Scientist: A tyrosine in a loop stands out as the only aromatic residue at this site on our target, the ATP synthase epsilon chain.

The target sequence is: MKKSFKLEIVTPIKTFSFDNVTYAKCPGVNGYFGIMKNHTNSIINLTDGIISVKTDKDEIKFSCSYGIADINSDSSDDIEDKVLLLVENAQELEK

The starting minibinder, 84 residues long, is: MRRRRKLTEAERQRELRRLAAEFFAALRAAIERHEEARARGEEPEPSVLDLEDPDGEPMRVIVKISDPILLERALRGYRSDVLQ

This is the structural model for those sequences.
């Protein structure tokens, strides 16, 4: 049963990659929004805020600047879902 | 042919950083275009960004820059990088 997807946070100088993401919470222009497996394909504006990335083991948070979320999913389960968060700056927050 | 079908992890990360750099450079240019149109009393048109994802697939992003906060953040970030 596949309930996870790949998510990457990308800036011009760094990448952060997560393979077993179950849920992501992102700062949108109209408030925070959530990404789960089988999210509708979309490109969504991101604003300043905190990205939360929940895996099966942990939750990691990043402060981020504006950018976009490029969400590519397929309901068929045969194709790996991919979420790309392009932001100008991102910093992992310590727990 | 023109694009590799399968990238190594290092190549994929390089392509992702390149995509991010292209996106923010194009956004900066779109902001300047919108500022120039406003200075002429014209209503700016949405900007079209033609990008490629790490798999070489084309994608088109249409950006309407009407959010003053987003516009100021882009300008501030660009100037900081130039000074460093």
């Amino acid at each position: 049963m596949k309930k996870s997807f790949k998510l990457e946070i990308v800036t011009p100088i760094k990448t952060f990659s997560f393979d077993n993401v179950t849920y992501a919470k992102c700062p949108g222009v109209n408030g925070y929004f959530g990404i789960m497996k089988n999210h509708t394909n979309s490109i969504i504006n991101l604003t300043d805020g905190i990205i939360s990335v929940k895996t099966d083991k942990d939750e990691i948070k990043f402060s981020c600047s504006y950018g976009i979320a490029d969400i590519n999913s397929d309901s068929s389960d045969d194709i790996e879902d991919k979420v790309l968060l392009l932001v100008e700056n991102a910093q992992e927050l310590e727990k | 042919m023109r694009r590799r079908r399968k990238l190594t992890e290092a190549e994929r990360q390089r392509e992702l950083r390149r995509l991010a750099a292209e996106f923010f450079a194009a956004l900066r240019a779109a902001i300047e275009r919108h500022e120039e149109a406003r200075a002429r009393g014209e209503e700016p048109e949405p900007s079209v960004l033609d990008l490629e994802d790490p798999d070489g697939e084309p994608m088109r992003v249409i950006v309407k820059i009407s959010d003053p906060i987003l516009l100021e953040r882009a300008l501030r970030g660009y100037r900081s990088d130039v000074l460093q």

How should I read the comparisons?

Colleague: Every structure and binding effect here is a model's prediction, with no experimental measurement behind it. Mutations are always in the binder, and each mutant is built on the best design so far and compared with it.

Scientist: What comes of arginine 12 to tyrosine, leucine 70 to phenylalanine and arginine 73 to asparagine?

Colleague: Arg12, in the first helix, forms a salt bridge with target Glu8 but lies near target Lys6 and Lys82. The other two have no lasting contacts. The mutant is level by the score and is set aside. In a shifted pose, Tyr12 hydrogen-bonds to Glu8, Phe70 meets target Asn45 and Tyr66, and Asn73 meets target Thr47 and Asp48. Extra contacts need not mean improvement.

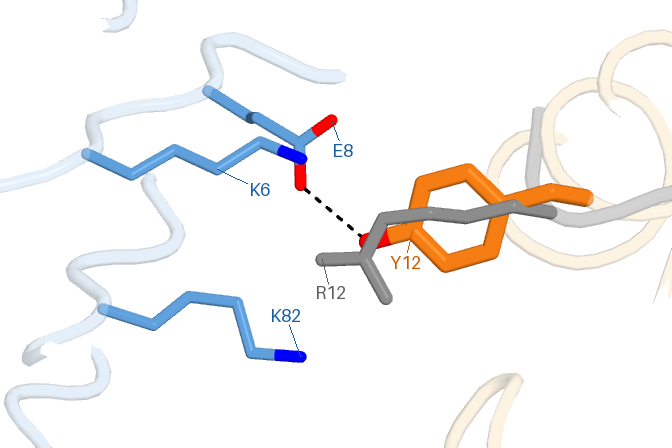
Arginine 12 to tyrosine beside target Lys6, Glu8 and Lys82, with the old side chain gray, the new one orange and target residues blue. These views use one predicted model apiece and draw its polar contacts as dashes; the text counts only contacts that most of the models share.

Scientist: And alanine 25 to proline, leucine 70 to alanine and leucine 71 to isoleucine?

Colleague: All are helical positions without steady target contact. The calculation disfavors this mutant, and its placement is uncertain. Proline may disrupt the first helix, though its effect is not isolated.

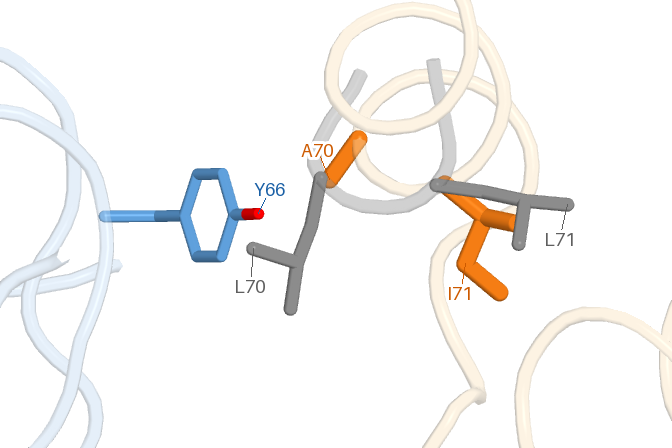
Leucine 70 to alanine and leucine 71 to isoleucine, overlaid on the earlier pose near target Tyr66.

Scientist: What about phenylalanine 23 to glutamine, phenylalanine 24 to alanine and leucine 27 to glycine?

Colleague: From the first helix, Phe23 rests on target Ile68, Leu27 on target Tyr66, and Phe24 across target Tyr66, Gly67, Leu86, Val87 and Glu88. The change is computed to be strongly unfavorable. No reliable binding arrangement emerges, probably because a largely nonpolar patch loses its hydrophobic partners.

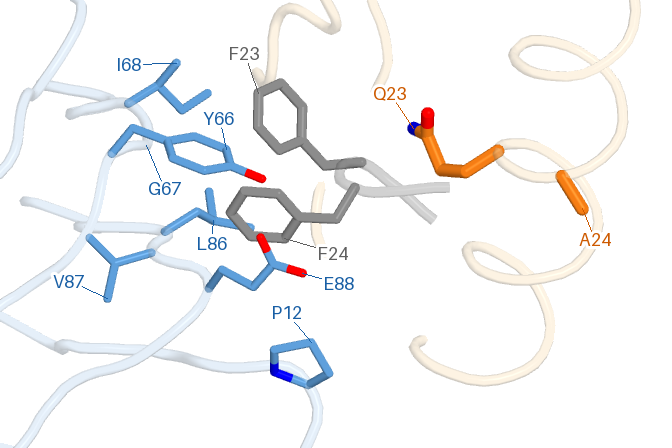
Phenylalanine 24 to alanine and phenylalanine 23 to glutamine, overlaid on the earlier pose near target Tyr66, Ile68 and Leu86.

Scientist: How about leucine 70 to isoleucine with tyrosine 78 to phenylalanine?

Colleague: Neither Leu70, in the second helix, nor Tyr78, in the third strand, consistently touches the target. The calculation has no real preference. The pose moves, but neither replacement finds a partner.

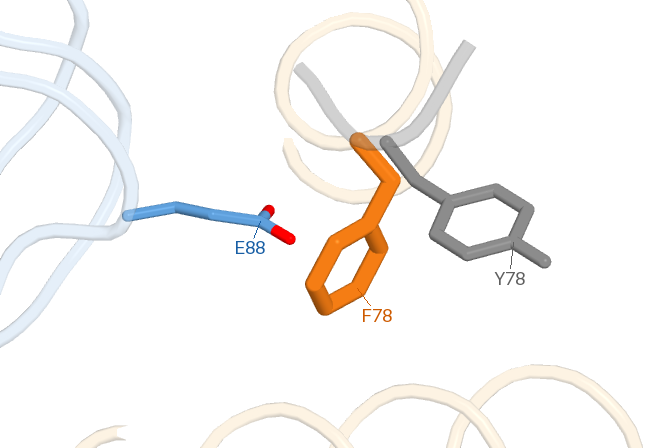
Tyrosine 78 to phenylalanine near target Glu88, with the old binder overlaid on the new pose.

Scientist: And arginine 17 to leucine with alanine 74 to threonine?

Colleague: Helical Arg17 lies against target Pro12, Ile13 and Lys14, while Ala74, in a loop, grazes target Tyr66. The pair is computed to be neutral, so the starting design stays. Leu17 covers target Ile13, Lys14 and Thr15, suggesting that packing here needs no charge. Thr74 makes no steady contact.

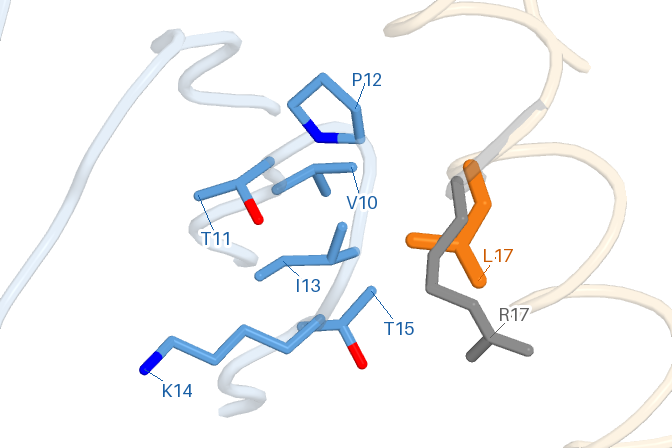
Arginine 17 to leucine beside the target stretch from Val10 to Thr15.

Scientist: What do glutamate 57 to asparagine and serine 80 to alanine do?

Colleague: Both strand residues start without stable contacts. This mutant is superior by the score, and both mutations are carried forward. The pose shifts, with Asn57 against target Asn72 and Ala80 brushing target Tyr66. Removing a negative charge might ease the approach to target Asp70, but neither mutation can be credited alone.

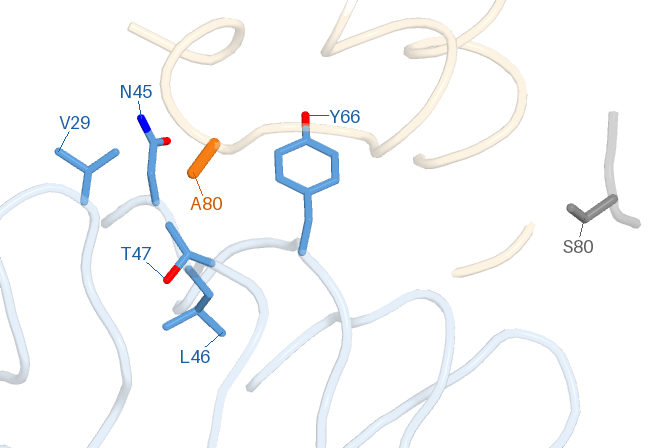
Serine 80 to alanine near target Asn45, Thr47 and Tyr66, with the old binder overlaid on the new pose.

Scientist: What about aspartate 53 to tyrosine with tyrosine 78 to tryptophan?

Colleague: Asp53, in the first strand, touches target Leu84 and sits near the likewise negative target Asp70. Tyr78 now skims target Tyr66 and Glu88. The calculation favors the mutant, which becomes the best design so far. Tyr53 hydrogen-bonds to target Asp70 and Asn72 while keeping the Leu84 contact, and Trp78 leans on Tyr66. Trading repulsion for hydrogen bonds plausibly helps, even though binder Glu9 loses a salt bridge to target Lys6.

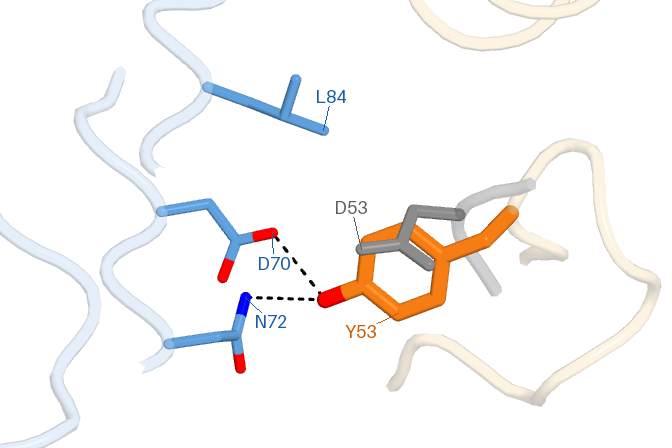
Aspartate 53 to tyrosine beside target Asp70, Asn72 and Leu84.

Scientist: And glutamine 13 to histidine, tryptophan 78 to phenylalanine and valine 82 to arginine?

Colleague: Helical Gln13 hydrogen-bonds to target Thr15, Trp78 contacts target Tyr66, and Val82, in the third strand, has no regular partner. By the score it is about a tie, so nothing is kept. His13 touches Thr15 and hydrogen-bonds to target Ser17, while Phe78 and Arg82 find no steady contacts in this mutant.

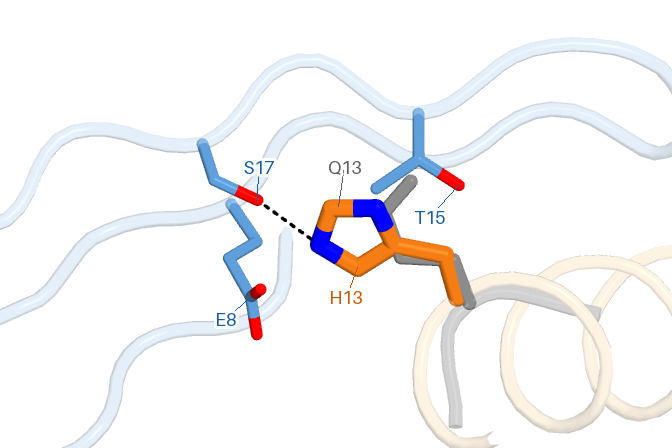
Glutamine 13 to histidine beside target Glu8, Thr15 and Ser17.

Scientist: How does tyrosine 53 to threonine fare with arginine 60 to lysine?

Colleague: Tyr53 engages target Asp70, Asn72 and Leu84, and Arg60, in the second strand, just reaches target Ile43. The mutant is inferior by the score. Thr53 only grazes Leu84, and Lys60 has no lasting contact. Threonine is probably too short to replace tyrosine's hydrogen bonds, and gains elsewhere, including a salt bridge from binder Asp55 to target Lys82, do not compensate.

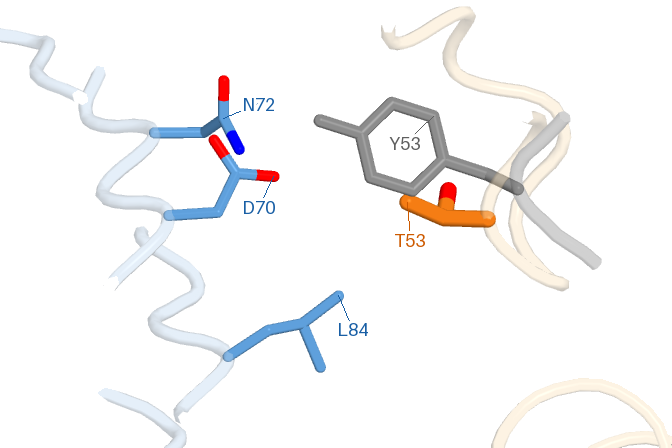
Tyrosine 53 to threonine beside target Asp70, Asn72 and Leu84.

Scientist: And tyrosine 53 to aspartate, leucine 70 to glutamate and tryptophan 78 to tyrosine?

Colleague: Tyr53 has those same partners, Leu70 has none, and Trp78 rests on target Tyr66. This combination is computed to be unfavorable. Tyr78 contacts target Tyr66 and Glu88, Glu70 stays unengaged, and Asp53 again faces target Asp70. Renewed repulsion and lost hydrogen bonds are the likely costs.

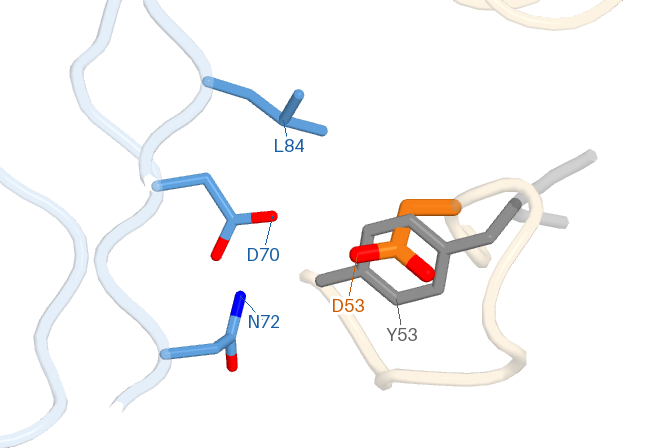
Tyrosine 53 to aspartate beside target Asp70, Asn72 and Leu84.

Scientist: What about tryptophan 78 to phenylalanine, aspartate 81 to glutamate and valine 82 to arginine?

Colleague: Of these third-strand residues, only Trp78 steadily touches the target, at Tyr66. The mutant is favored by the calculation, and all three mutations are kept. Phe78 settles against target Ile68 and makes a backbone hydrogen bond to target Asn45. Arg82 forms a salt bridge with target Asp70, lies along target Ile43 and hydrogen-bonds to the backbone of target Ser42.

These contacts seem to secure the strand. The earlier mutant with Phe78 and Arg82 lacks them, and differs only in having His13 and Asp81. Context evidently matters, but Glu81 has no steady contact to explain why.

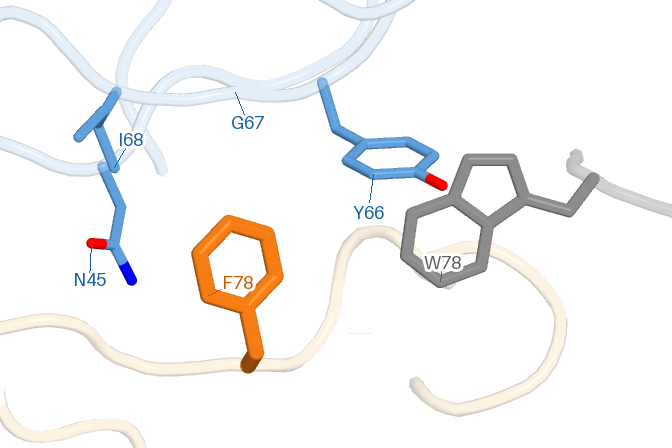
Tryptophan 78 to phenylalanine near target Asn45, Tyr66, Gly67 and Ile68, with the old binder overlaid on the new pose.

Scientist: And glutamine 13 to histidine with alanine 25 to proline?

Colleague: Gln13 now hydrogen-bonds to target Thr15 and Ser17, while Ala25 has no target partner. The calculation heavily disfavors this pair. His13 touches Thr15 without either bond, and binder Ala20 loses target Val10. Since histidine appears tolerated earlier, I suspect proline, which lacks the backbone hydrogen that a helix needs for its internal bonding.

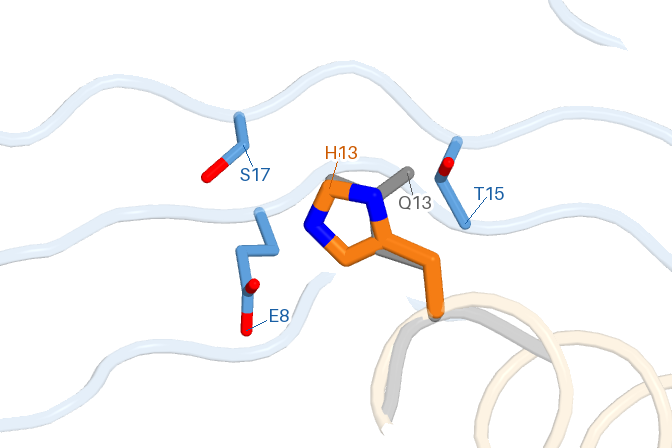
Glutamine 13 to histidine near target Glu8, Thr15 and Ser17.

Scientist: What follows from alanine 80 to serine and arginine 82 to valine?

Colleague: Ala80 now has a backbone hydrogen bond to target Asn45, and Arg82 engages target Ser42, Ile43 and Asp70. Reverting them is computed to be unfavorable. Neither replacement holds a contact, and binder Leu75 and Phe78 lose target Tyr66 and Ile68, respectively. The whole segment appears to loosen.

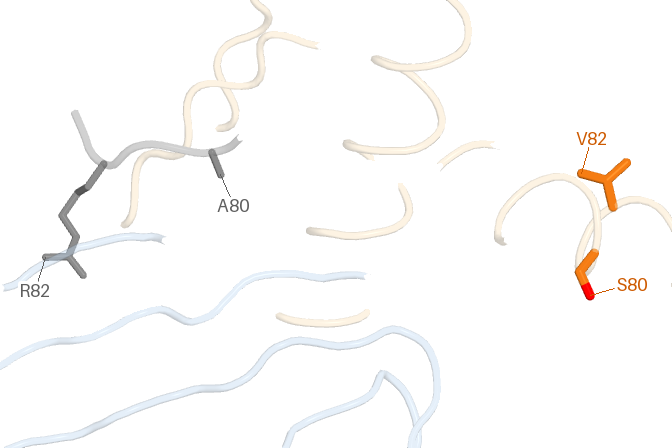
Arginine 82 to valine and alanine 80 to serine, with the old binder overlaid on the new pose.

Scientist: How about glutamate 32 to alanine with glutamine 84 to asparagine?

Colleague: Neither helical Glu32 nor terminal Gln84 maintains a target contact. The result is about even by the score. The replacements also stay unengaged, although binder Tyr53 regains a hydrogen bond to target Asn72.

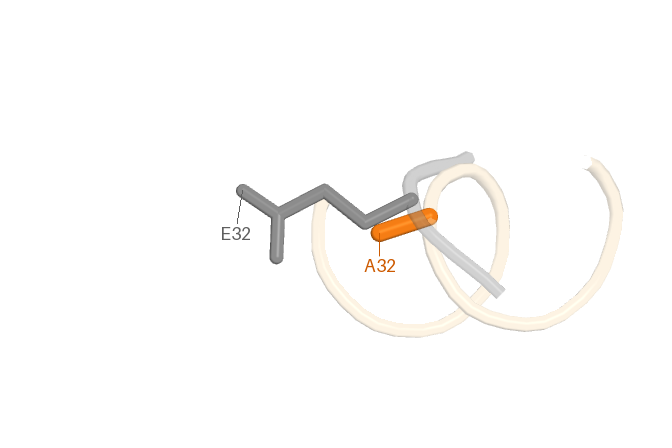
Glutamate 32 to alanine, with no target residue near enough to draw.

Scientist: And glutamine 13 to histidine with arginine 38 to tyrosine?

Colleague: Gln13 bonds to target Thr15 and Ser17, while Arg38, farther along the helix, has no steady partner. The calculation is indifferent. His13 keeps the Thr15 packing and Ser17 bond, which may suffice. Tyr38 adds no contact, and binder Arg17 slips off Thr15.

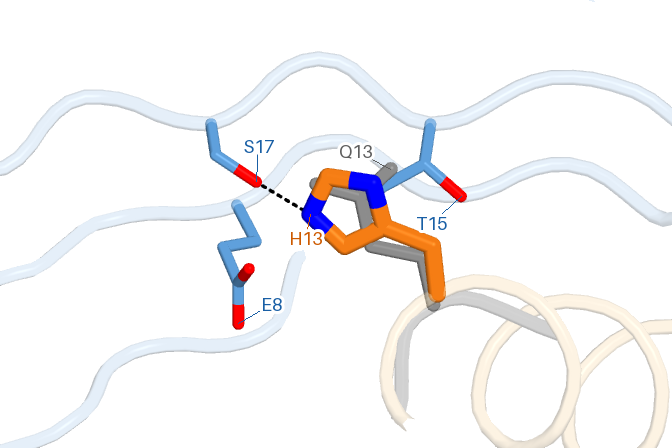
Glutamine 13 to histidine with target Glu8, Thr15 and Ser17.

Scientist: What if glutamine 13 to histidine comes with glutamate 32 to alanine?

Colleague: Only Gln13 engages the target, at Thr15 and Ser17. This pair is computed to be neutral. His13 again reaches both, apparently an adequate polar substitute, and Ala32 has no partner.

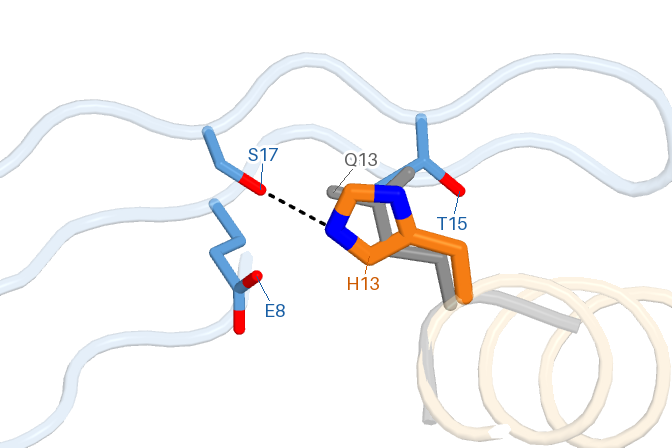
Target Glu8, Thr15 and Ser17 around the mutation of glutamine 13 to histidine.

Scientist: And glutamine 13 to histidine with serine 66 to aspartate?

Colleague: Gln13 has the same partners, and binder Ser66, in a loop, has none. The calculation again finds little difference. His13 behaves as before and Asp66 makes no lasting contact. Binder Arg28 gains a hydrogen bond to target Tyr66, while binder Arg17 loses target Thr15.

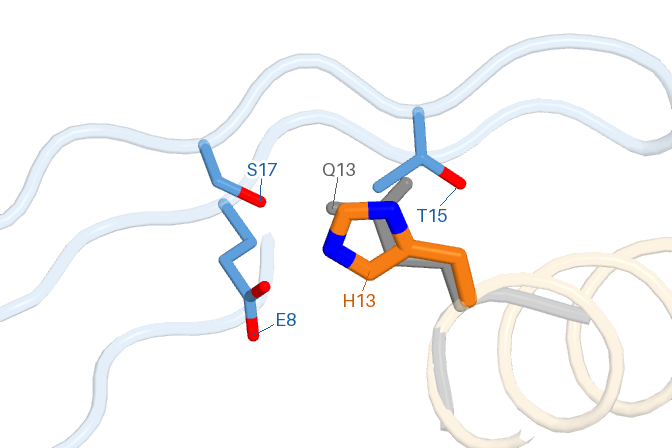
Glutamine 13 to histidine alongside target Glu8, Thr15 and Ser17.

Scientist: What about glutamate 9 to asparagine with leucine 75 to valine?

Colleague: Helical Glu9 lies near the similarly charged target Glu8, and Leu75 reaches from a loop to target Tyr66. The mutant is equivalent by the score and is not kept. Both interactions disappear, so relieved repulsion may offset lost packing, or neither may matter much.

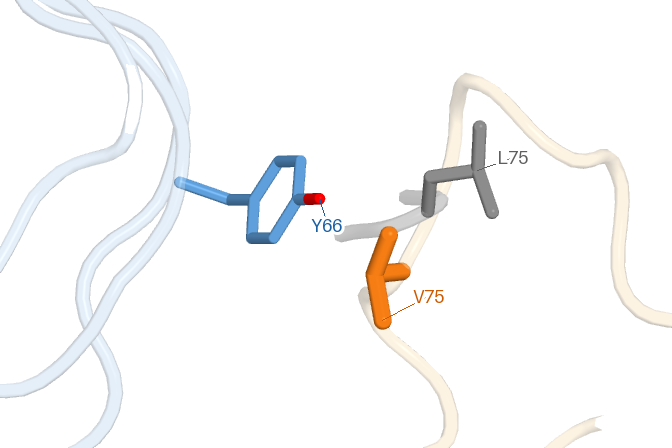
Leucine 75 to valine beside target Tyr66.

Scientist: And glutamine 13 to histidine with arginine 82 to proline?

Colleague: Gln13 bonds to target Thr15 and Ser17, and Arg82 holds target Ser42, Ile43 and Asp70. The mutant is disfavored by the calculation. His13 retains both partners, but Pro82 has none, the pose shifts, and binder Leu75 and Phe78 lose their packing. The resemblance to the valine reversion points to the missing arginine.

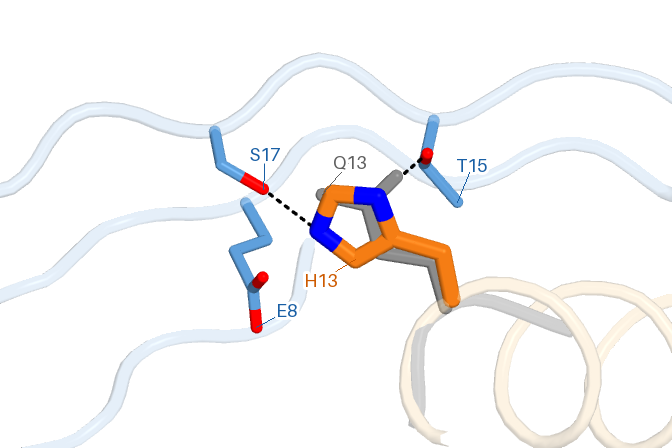
Glutamine 13 to histidine next to target Glu8, Thr15 and Ser17.

Scientist: Which design comes out best overall?

Colleague: The one combining aspartate 53 to tyrosine, glutamate 57 to asparagine, tyrosine 78 to phenylalanine, serine 80 to alanine, aspartate 81 to glutamate and valine 82 to arginine. It is far superior to the start by the score, and its interface is predicted with confidence.

Its sequence is: MRRRRKLTEAERQRELRRLAAEFFAALRAAIERHEEARARGEEPEPSVLDLEYPDGNPMRVIVKISDPILLERALRGFRAERLQ

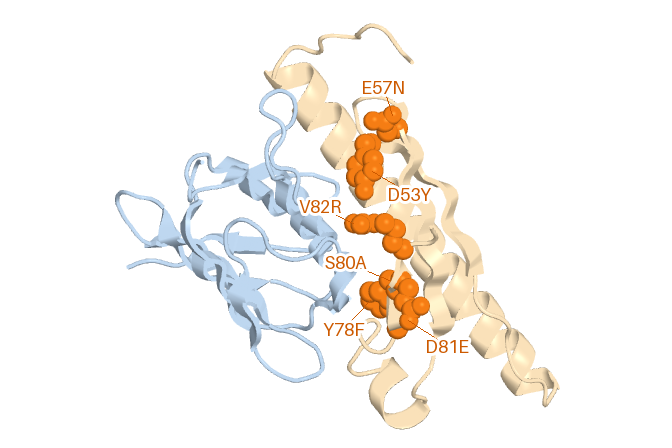
The final complex, with the target pale blue, the binder pale orange and side chains that differ from the start as orange spheres.

Scientist: So what does this target want from a binder?

Colleague: The predictions favor an unbroken helix with a hydrophobic face. Binder Phe23 and Phe24 cover target Ile68, Tyr66 and Leu86, while binder Leu16, Ala20 and Ala21 cover target Val10 through Pro12. At binder position 13, either glutamine or histidine can serve target Thr15 and Ser17.

Around target Asp70, they favor long, complementary side chains: a hydrogen-bonding tyrosine at binder position 53 and a positively charged arginine at 82. That arginine does best in a strand carrying Phe78, Ala80 and Glu81, with backbone hydrogen bonds to target Asn45. They argue against proline within the first helix, stripping its large hydrophobic residues, a short or acidic side chain at 53, and valine or proline at 82.